The target was ketosteroid isomerase from Anaerolineales.

Target sequence: MSREQIEQTVSDYFAAIRSMDGQAFVAVFAADAVSHDPVGAPPVSGYDDLRKFFKGMESTFSQLIMTETAVYINKNEAAVHWQAEGTGQNGKTTVFSGINLFTCNDEGKISSLRAYWDPRAMLAQLKG

Starting nanobody, numbered sequentially along the chain: EVQLVESGGGLVQAGGSLRLSCVASGIDIDINYMAWYRQPPGNERDWVATISVFITSYADSVKGRFTVSRDNAKNTLYLQMNSLEPEDTATYYCWDYYTEIWGQGTLVTVSS

This is the structural model for those sequences.
Amino acid sequence: MSREQIEQTVSDYFAAIRSMDGQAFVAVFAADAVSHDPVGAPPVSGYDDLRKFFKGMESTFSQLIMTETAVYINKNEAAVHWQAEGTGQNGKTTVFSGINLFTCNDEGKISSLRAYWDPRAMLAQLKG
Amino acid sequence: EVQLVESGGGLVQAGGSLRLSCVASGIDIDINYMAWYRQPPGNERDWVATISVFITSYADSVKGRFTVSRDNAKNTLYLQMNSLEPEDTATYYCWDYYTEIWGQGTLVTVSS
Repeated sequence: MSREQIEQTVSDYFAAIRSMDGQAFVAVFAADAVSHDPVGAPPVSGYDDLRKFFKGMESTFSQLIMTETAVYINKNEAAVHWQAEGTGQNGKTTVFSGINLFTCNDEGKISSLRAYWDPRAMLAQLKG
Repeated sequence: EVQLVESGGGLVQAGGSLRLSCVASGIDIDINYMAWYRQPPGNERDWVATISVFITSYADSVKGRFTVSRDNAKNTLYLQMNSLEPEDTATYYCWDYYTEIWGQGTLVTVSS
């Protein structure tokens, strides 16, 4: 697997979120992928649960601009710092950031995702 | 300070239904990740269900039978349990991801 394939997969992940494209979002994952988002919550696995996860993001945000601000790649893994600006359905904005660890399989699909961020801090900004 | 208090447990026949409640104080369940766990007699605690900002997730053993919900006005997390089976017998706990606080548990006994 080439570095360029992993870079493209990481880019596609964030682009799918920016475009609110659930089909594109699911397409970057392997069928056997496991997503820990955030780490410590029960994982999301399988295409059906990944679709439900994305629909949850759609119901929360009218717009979510998520940008990879630093990307480090070794072998089939990427560590990515990202920043996000979200607009809730109520028009309020939230700014938050985190780190995603991606592992890709031989087909260039995400087989493992571990996300480090604080959803509570994000939601507090959208409340009220 | 932070407290979680479960209730609604009891004895129920197989095939029956039961609704558990977890009343929270000191935290706002509206913005928290929360979960239900259960501990069968003589066993470790098993994950049952999680409610988070984006998704509600269920263990395979309870999918289609159990539903998690919350009432933000009452700061209460619910577990609706339908089509109960004897293997669902356990003490049920609610749990808050951020504080890692457990409730005291409520016992559910499902008779055959």

All structures and outcomes here were computed, and none has been tested experimentally.

The first mutant was Tyr98→Glu in the binder's CDR3, where the tyrosine had packed against target Arg120 and hydrogen-bonded to its backbone. It was predicted to bind less strongly than the starting design, which remained the baseline. It could not be placed reliably on the target. Glutamate might seem a natural partner for arginine, but the ring's packing probably mattered more.

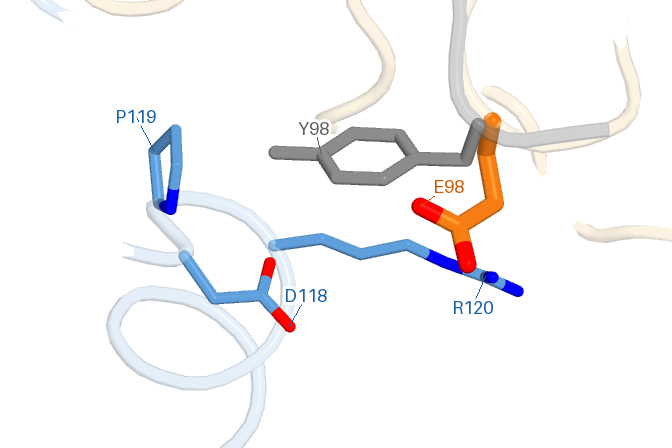
Tyr98→Glu beside target Asp118, Pro119 and Arg120, with the old side chain gray, the new one orange and target residues blue. Here and below, any dashes link polar atoms that lie close in one sampled model; the discussion ignores those that don't recur across predictions.

Next came Asp30→Trp and Ile31→Glu in CDR1, with Phe54→Asn in CDR2. Asp30 had formed a salt bridge with target Lys127, and Ile31 had rested on target Arg120, Leu123 and Lys127. Phe54 had filled a largely hydrophobic pocket formed by the target's Phe53, Gly56, Met57, Thr60, Phe61, Trp117 and Met122. The trio was expected to lower affinity sharply. No dependable pose emerged, plausibly because two hydrophobic contacts had turned polar at once.

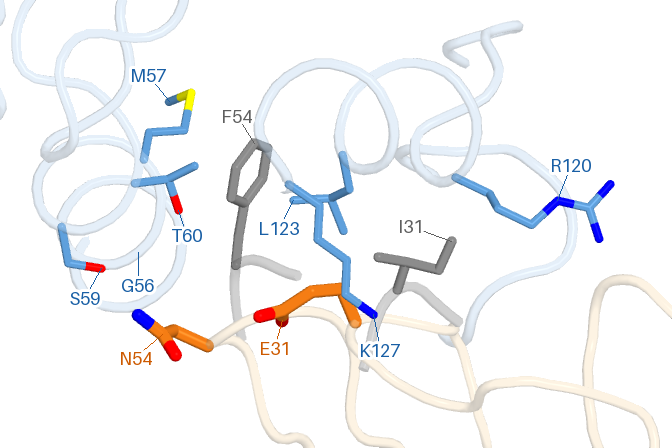
Phe54→Asn and Ile31→Glu overlaid on the earlier pose, near target Met57, Thr60, Arg120 and Leu123.

Asp30→Trp was also combined with Ile31→Met and Thr50→Trp, changing those same CDR1 contacts and a CDR2 threonine that lay against target Pro42. This mutant performed worse than the baseline in the prediction. Trp30 reached target Leu123, Leu126 and Lys127, Met31 kept only Leu123, and Trp50 stayed on Pro42. The added bulk apparently did not repay the lost salt bridge and isoleucine packing.

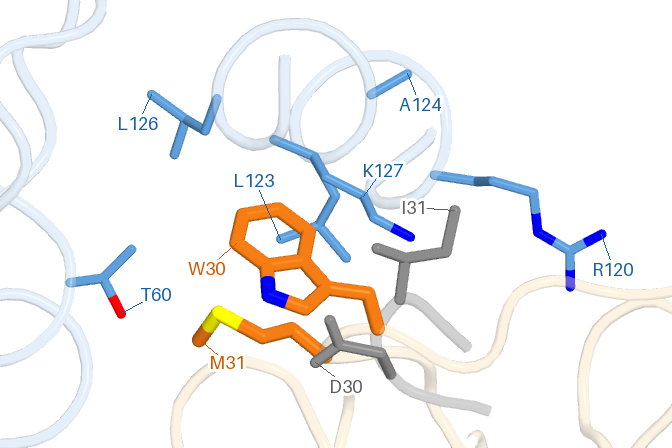
Ile31→Met and Asp30→Trp near target Leu123, Leu126 and Lys127.

Another mutant carried Asn32→Gly, Tyr33→Asn and Phe54→Tyr. In CDR1, Asn32 had grazed target Arg120 and Tyr33 had contacted target Pro38, Ala41 and Pro119, while Phe54 occupied the pocket. Together they pushed predicted binding far downward. The binding mode became uncertain. A hydroxyl may fit poorly in that greasy pocket, though the CDR1 mutations could also have been responsible.

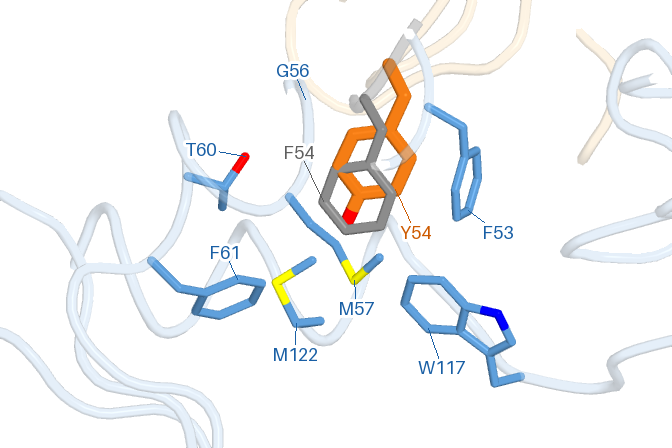
Phe54→Tyr among target Phe53, Met57, Phe61, Trp117 and Met122.

Asn32→Asp alone put a negative charge on the residue brushing target Arg120. With it, the binder was predicted to hold the target more strongly, and this became the baseline. Asp32 still made only glancing contact, while binder Tyr97 gained target Pro38 and binder Thr50 lost target Pro42. Attraction to the nearby arginine was a reasonable explanation, although no salt bridge appeared.

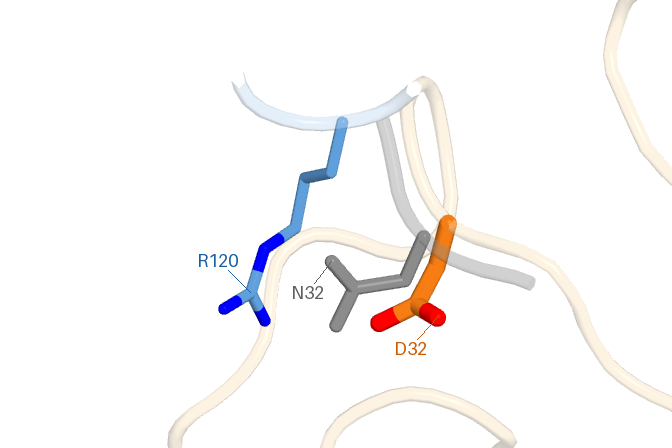
Asn32→Asp beside target Arg120.

Tyr98→Trp enlarged the ring that packed on target Arg120 and bonded to its backbone. It was expected to weaken binding. Trp98 lay against target Pro119 and Arg120 but lacked the hydrogen bond, and binder Ile31, Ile55 and Tyr97 each lost some packing, although Thr50 regained target Pro42. The larger ring may have nudged the binder out of its best fit.

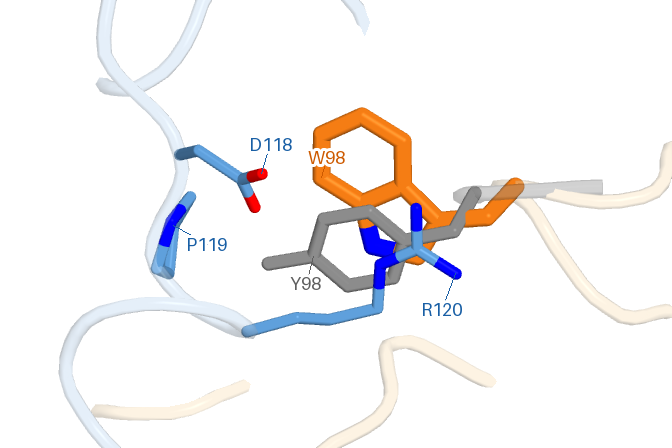
Tyr98→Trp beside target Asp118, Pro119 and Arg120.

Asp30→Gly, Tyr33→Thr, Ile55→Tyr and Tyr97→Asp were then made together. Asp30 had paired with target Lys127, Ile55 in CDR2 had touched target Val44 and Phe53, and both tyrosines had rested on the target's Pro38 loop, with Tyr97 in CDR3 bonding to the Val39 backbone. The mutant was predicted to bind more strongly than the baseline and replaced it.

Tyr55 packed against target Val44, Asp49, Lys52 and Phe53 and hydrogen-bonded to Asp49, while binder Asp32 now formed a salt bridge with target Arg120. Gly30 only skimmed the target, and Thr33 and Asp97 made no lasting contact. The new polar interactions may have outweighed the losses, but no single mutation could be credited.

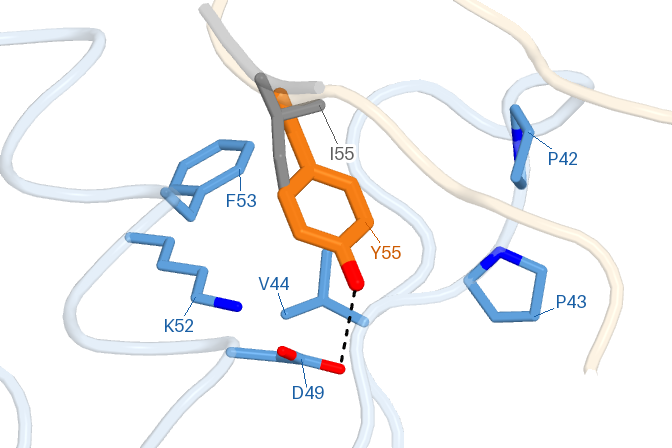
Ile55→Tyr among target Val44, Asp49, Lys52 and Phe53.

The following mutant combined Ile31→Leu, Phe54→Met, Ser57→Met and Tyr98→Trp. Ile31 had been packing on the target helix from Arg120 to Lys127, Phe54 in the pocket, Ser57 in CDR2 on target Pro42, and Tyr98 on target Arg120. The set was expected to reduce affinity greatly. No trustworthy complex resulted. All the replacements were hydrophobic, which suggested that shape mattered too.

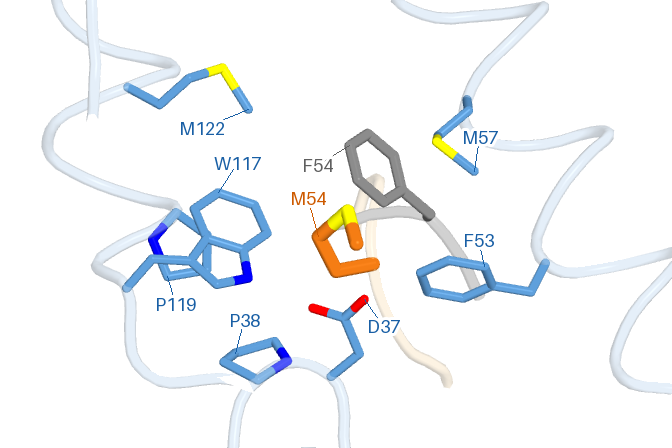
Phe54→Met near target Phe53, Met57, Trp117 and Met122.

Asp32→Ser replaced the carboxylate paired with target Arg120. In the model, it performed far worse than the baseline. Ser32 still hydrogen-bonded to Arg120, but binder Ile31 lost target Ala124. A neutral hydrogen bond seemed a poor substitute for the charge pair.

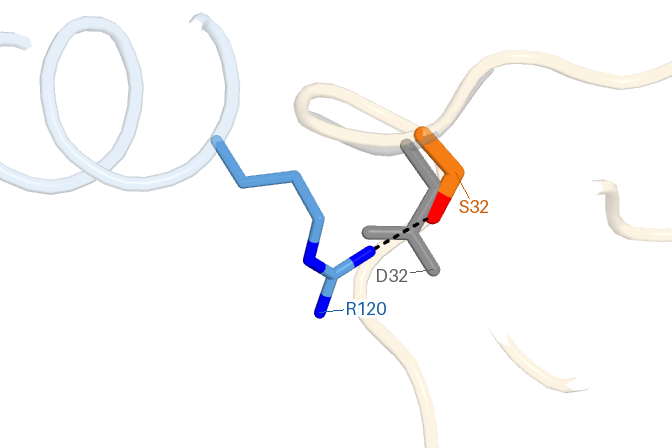
Asp32→Ser beside target Arg120.

Gly30→Asp, Ile31→Tyr and Tyr55→Arg came next. Gly30 had skimmed target Leu123 and Lys127, Ile31 had packed on that helix, and Tyr55 had bonded to target Asp49. These drove predicted binding steeply downward. The pose was unresolved. Arginine might have paired with Asp49, but it would also have sat near target Lys52, and tyrosine may have been too large at binder position 31.

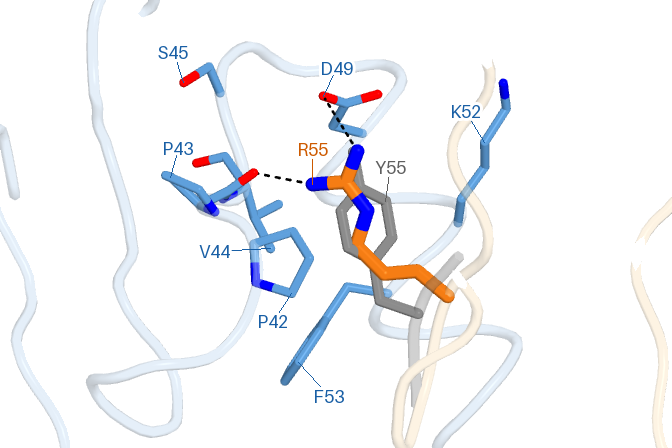
Tyr55→Arg near target Val44, Asp49, Lys52 and Phe53.

Thr50→Asn, Phe54→Ser, Tyr55→Leu and Tyr98→Thr altered the binder's contacts with target Pro42, the pocket, Asp49 and Arg120, respectively. So mutated, the binder was predicted to attach much less strongly. It found no convincing position, probably because three aromatic contacts had gone at once.

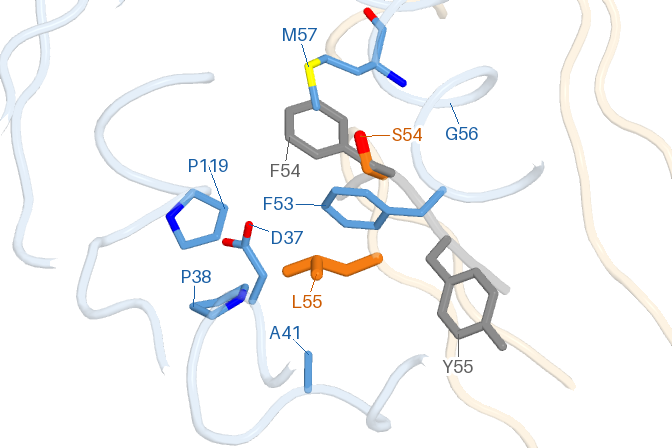
Phe54→Ser and Tyr55→Leu near target Pro38, Phe53 and Met57.

Val53→Ile added one carbon to a CDR2 side chain nestled against target Trp117, Pro119 and Leu123. It was expected to weaken binding substantially. Ile53 made only faint contacts, binder Phe54 lost target Met122, and binder Ile31 traded target Ala124 and Lys127 for Pro119. The site seemed too tight, so the extra bulk likely unseated its neighbors.

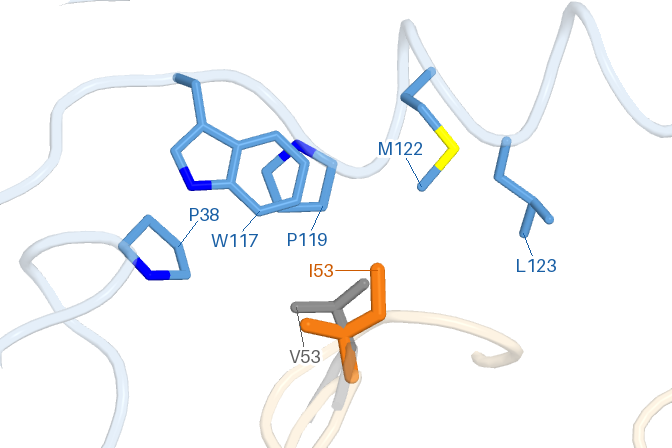
Val53→Ile near target Trp117, Pro119, Met122 and Leu123.

Val53→Ala was tried at the same site, alongside Ile29→Val and Ser57→Ala. Ile29 in CDR1 had made no consistent target contact, and Ser57 had leaned on target Pro42. Predicted binding was stronger than the baseline's, so all three were carried forward. Ala53 lightly touched target Thr60, Pro119 and Leu123, Ala57 kept Pro42, and Val29 stayed clear. Relief of crowding would fit the isoleucine result, but the contacts did not clearly explain the gain.

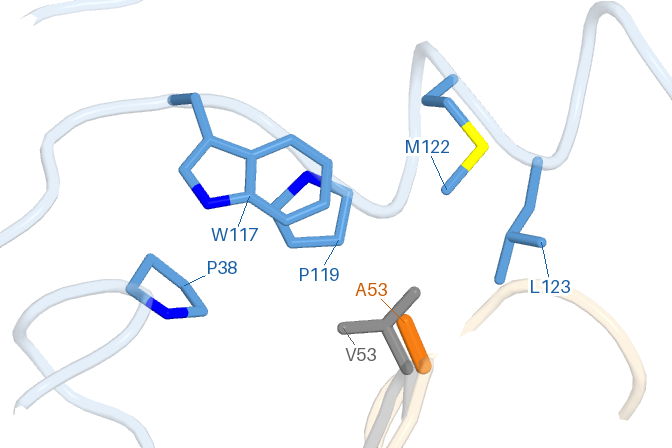
Val53→Ala near target Trp117, Pro119, Met122 and Leu123.

Phe54→Asn, Tyr55→Phe and Tyr98→Arg changed the pocket residue, the hydroxyl bonded to target Asp49 and the ring on target Arg120. They were expected to cut affinity severely. No reliable arrangement was found. A poorly filled pocket, a missing hydrogen bond and repulsion between arginines could each have contributed.

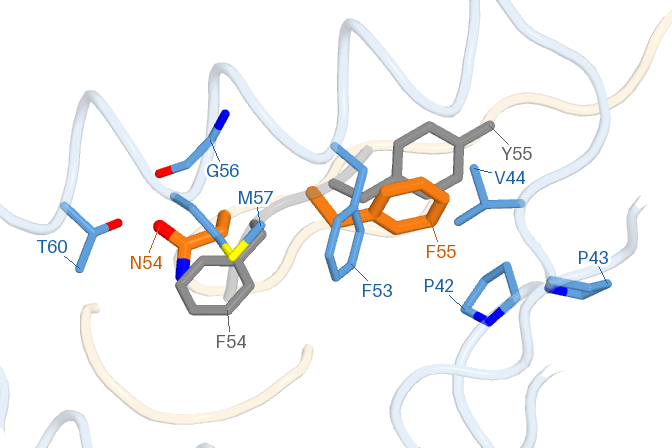
Phe54→Asn and Tyr55→Phe overlaid on the earlier pose, near target Val44, Phe53 and Met57.

Phe54→Ser was then made alone, taking the ring out of the pocket around target Phe53, Met57 and Trp117. Its computed performance fell far below the baseline's. This one mutation was enough to leave the pose undefined, suggesting that the phenylalanine anchored the interface.

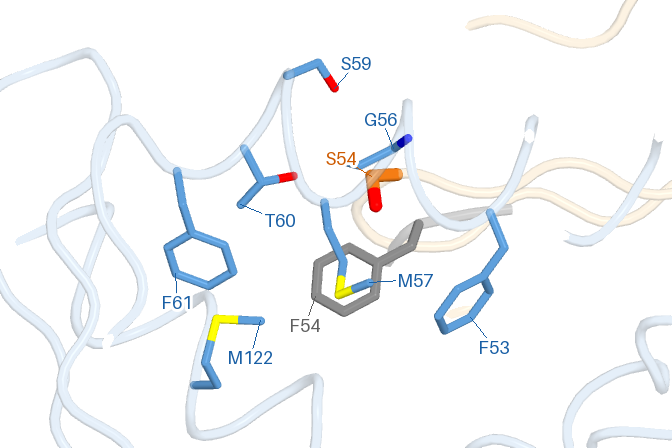
Phe54→Ser overlaid on the earlier pose, among target Phe53, Met57, Phe61 and Met122.

Asp32→Asn restored the original residue in place of the salt bridge to target Arg120. It sent predicted binding sharply downward. The binder adopted a different pose, with Asn32 against target Lys52. The starting design had tolerated asparagine, so the binder had probably come to depend on this charge after losing other contacts.

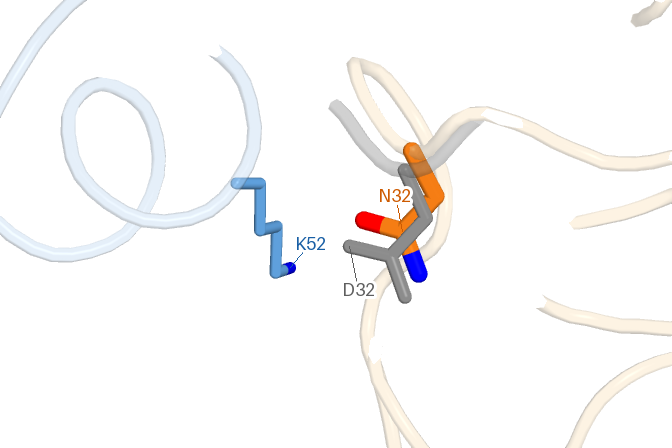
Asp32→Asn near target Lys52, with the old binder overlaid on the new pose.

Asp28→Trp, Tyr55→Phe and Tyr98→Trp changed a CDR1 salt bridge to target Lys127, the hydrogen bond to target Asp49 and the packing on target Arg120. The mutant was predicted to bind much less strongly. It could not be positioned with confidence. Losing two polar interactions likely hurt, and Trp98 had already been unfavorable alone.

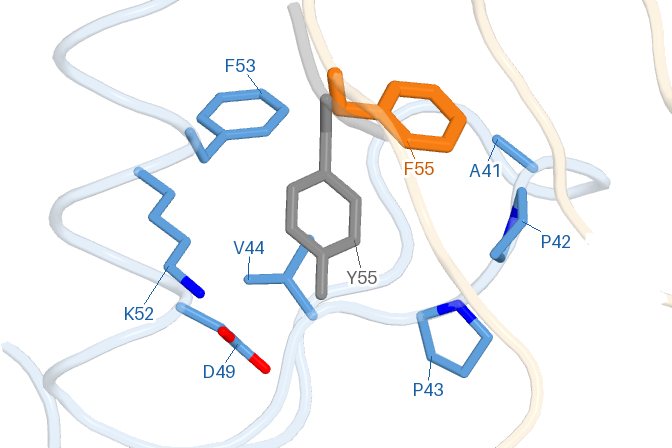
Tyr55→Phe overlaid on the earlier pose, near target Val44, Asp49, Lys52 and Phe53.

The best design overall therefore carried Ile29→Val, Asp30→Gly, Asn32→Asp, Tyr33→Thr, Val53→Ala, Ile55→Tyr, Ser57→Ala and Tyr97→Asp. It had a confidently modelled interface and was predicted to bind far better than the starting nanobody.

Its sequence: EVQLVESGGGLVQAGGSLRLSCVASGIDVGIDTMAWYRQPPGNERDWVATISAFYTAYADSVKGRFTVSRDNAKNTLYLQMNSLEPEDTATYYCWDDYTEIWGQGTLVTVSS

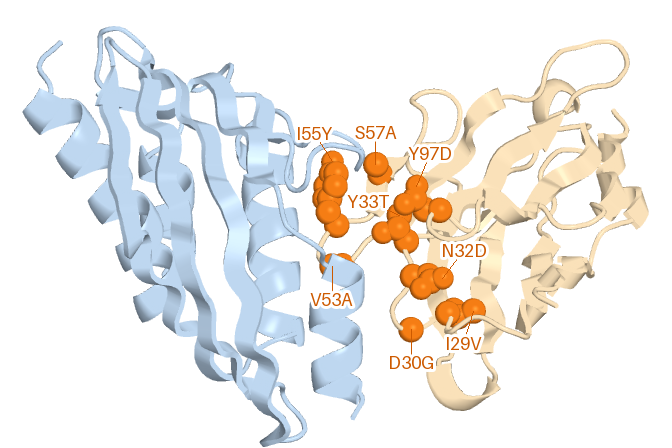
The final complex, with the target pale blue, the binder pale orange and side chains differing from the start as orange spheres.

For this target, the predictions favored phenylalanine at binder position 54, filling the hydrophobic pocket, and aspartate at 32, pairing with target Arg120. They also favored tyrosine at binder position 98 against that arginine, and a small residue at 53. The best design further used Tyr55 to pack and bond at target Asp49, Ile31 against target Leu123, Asp28 opposite target Lys127, and Thr50 and Ala57 on target Pro42, although none of those positions was varied alone. The changes to avoid were replacing binder Phe54, neutralizing Asp32, enlarging residue 53, and swapping Tyr98 for glutamate or tryptophan.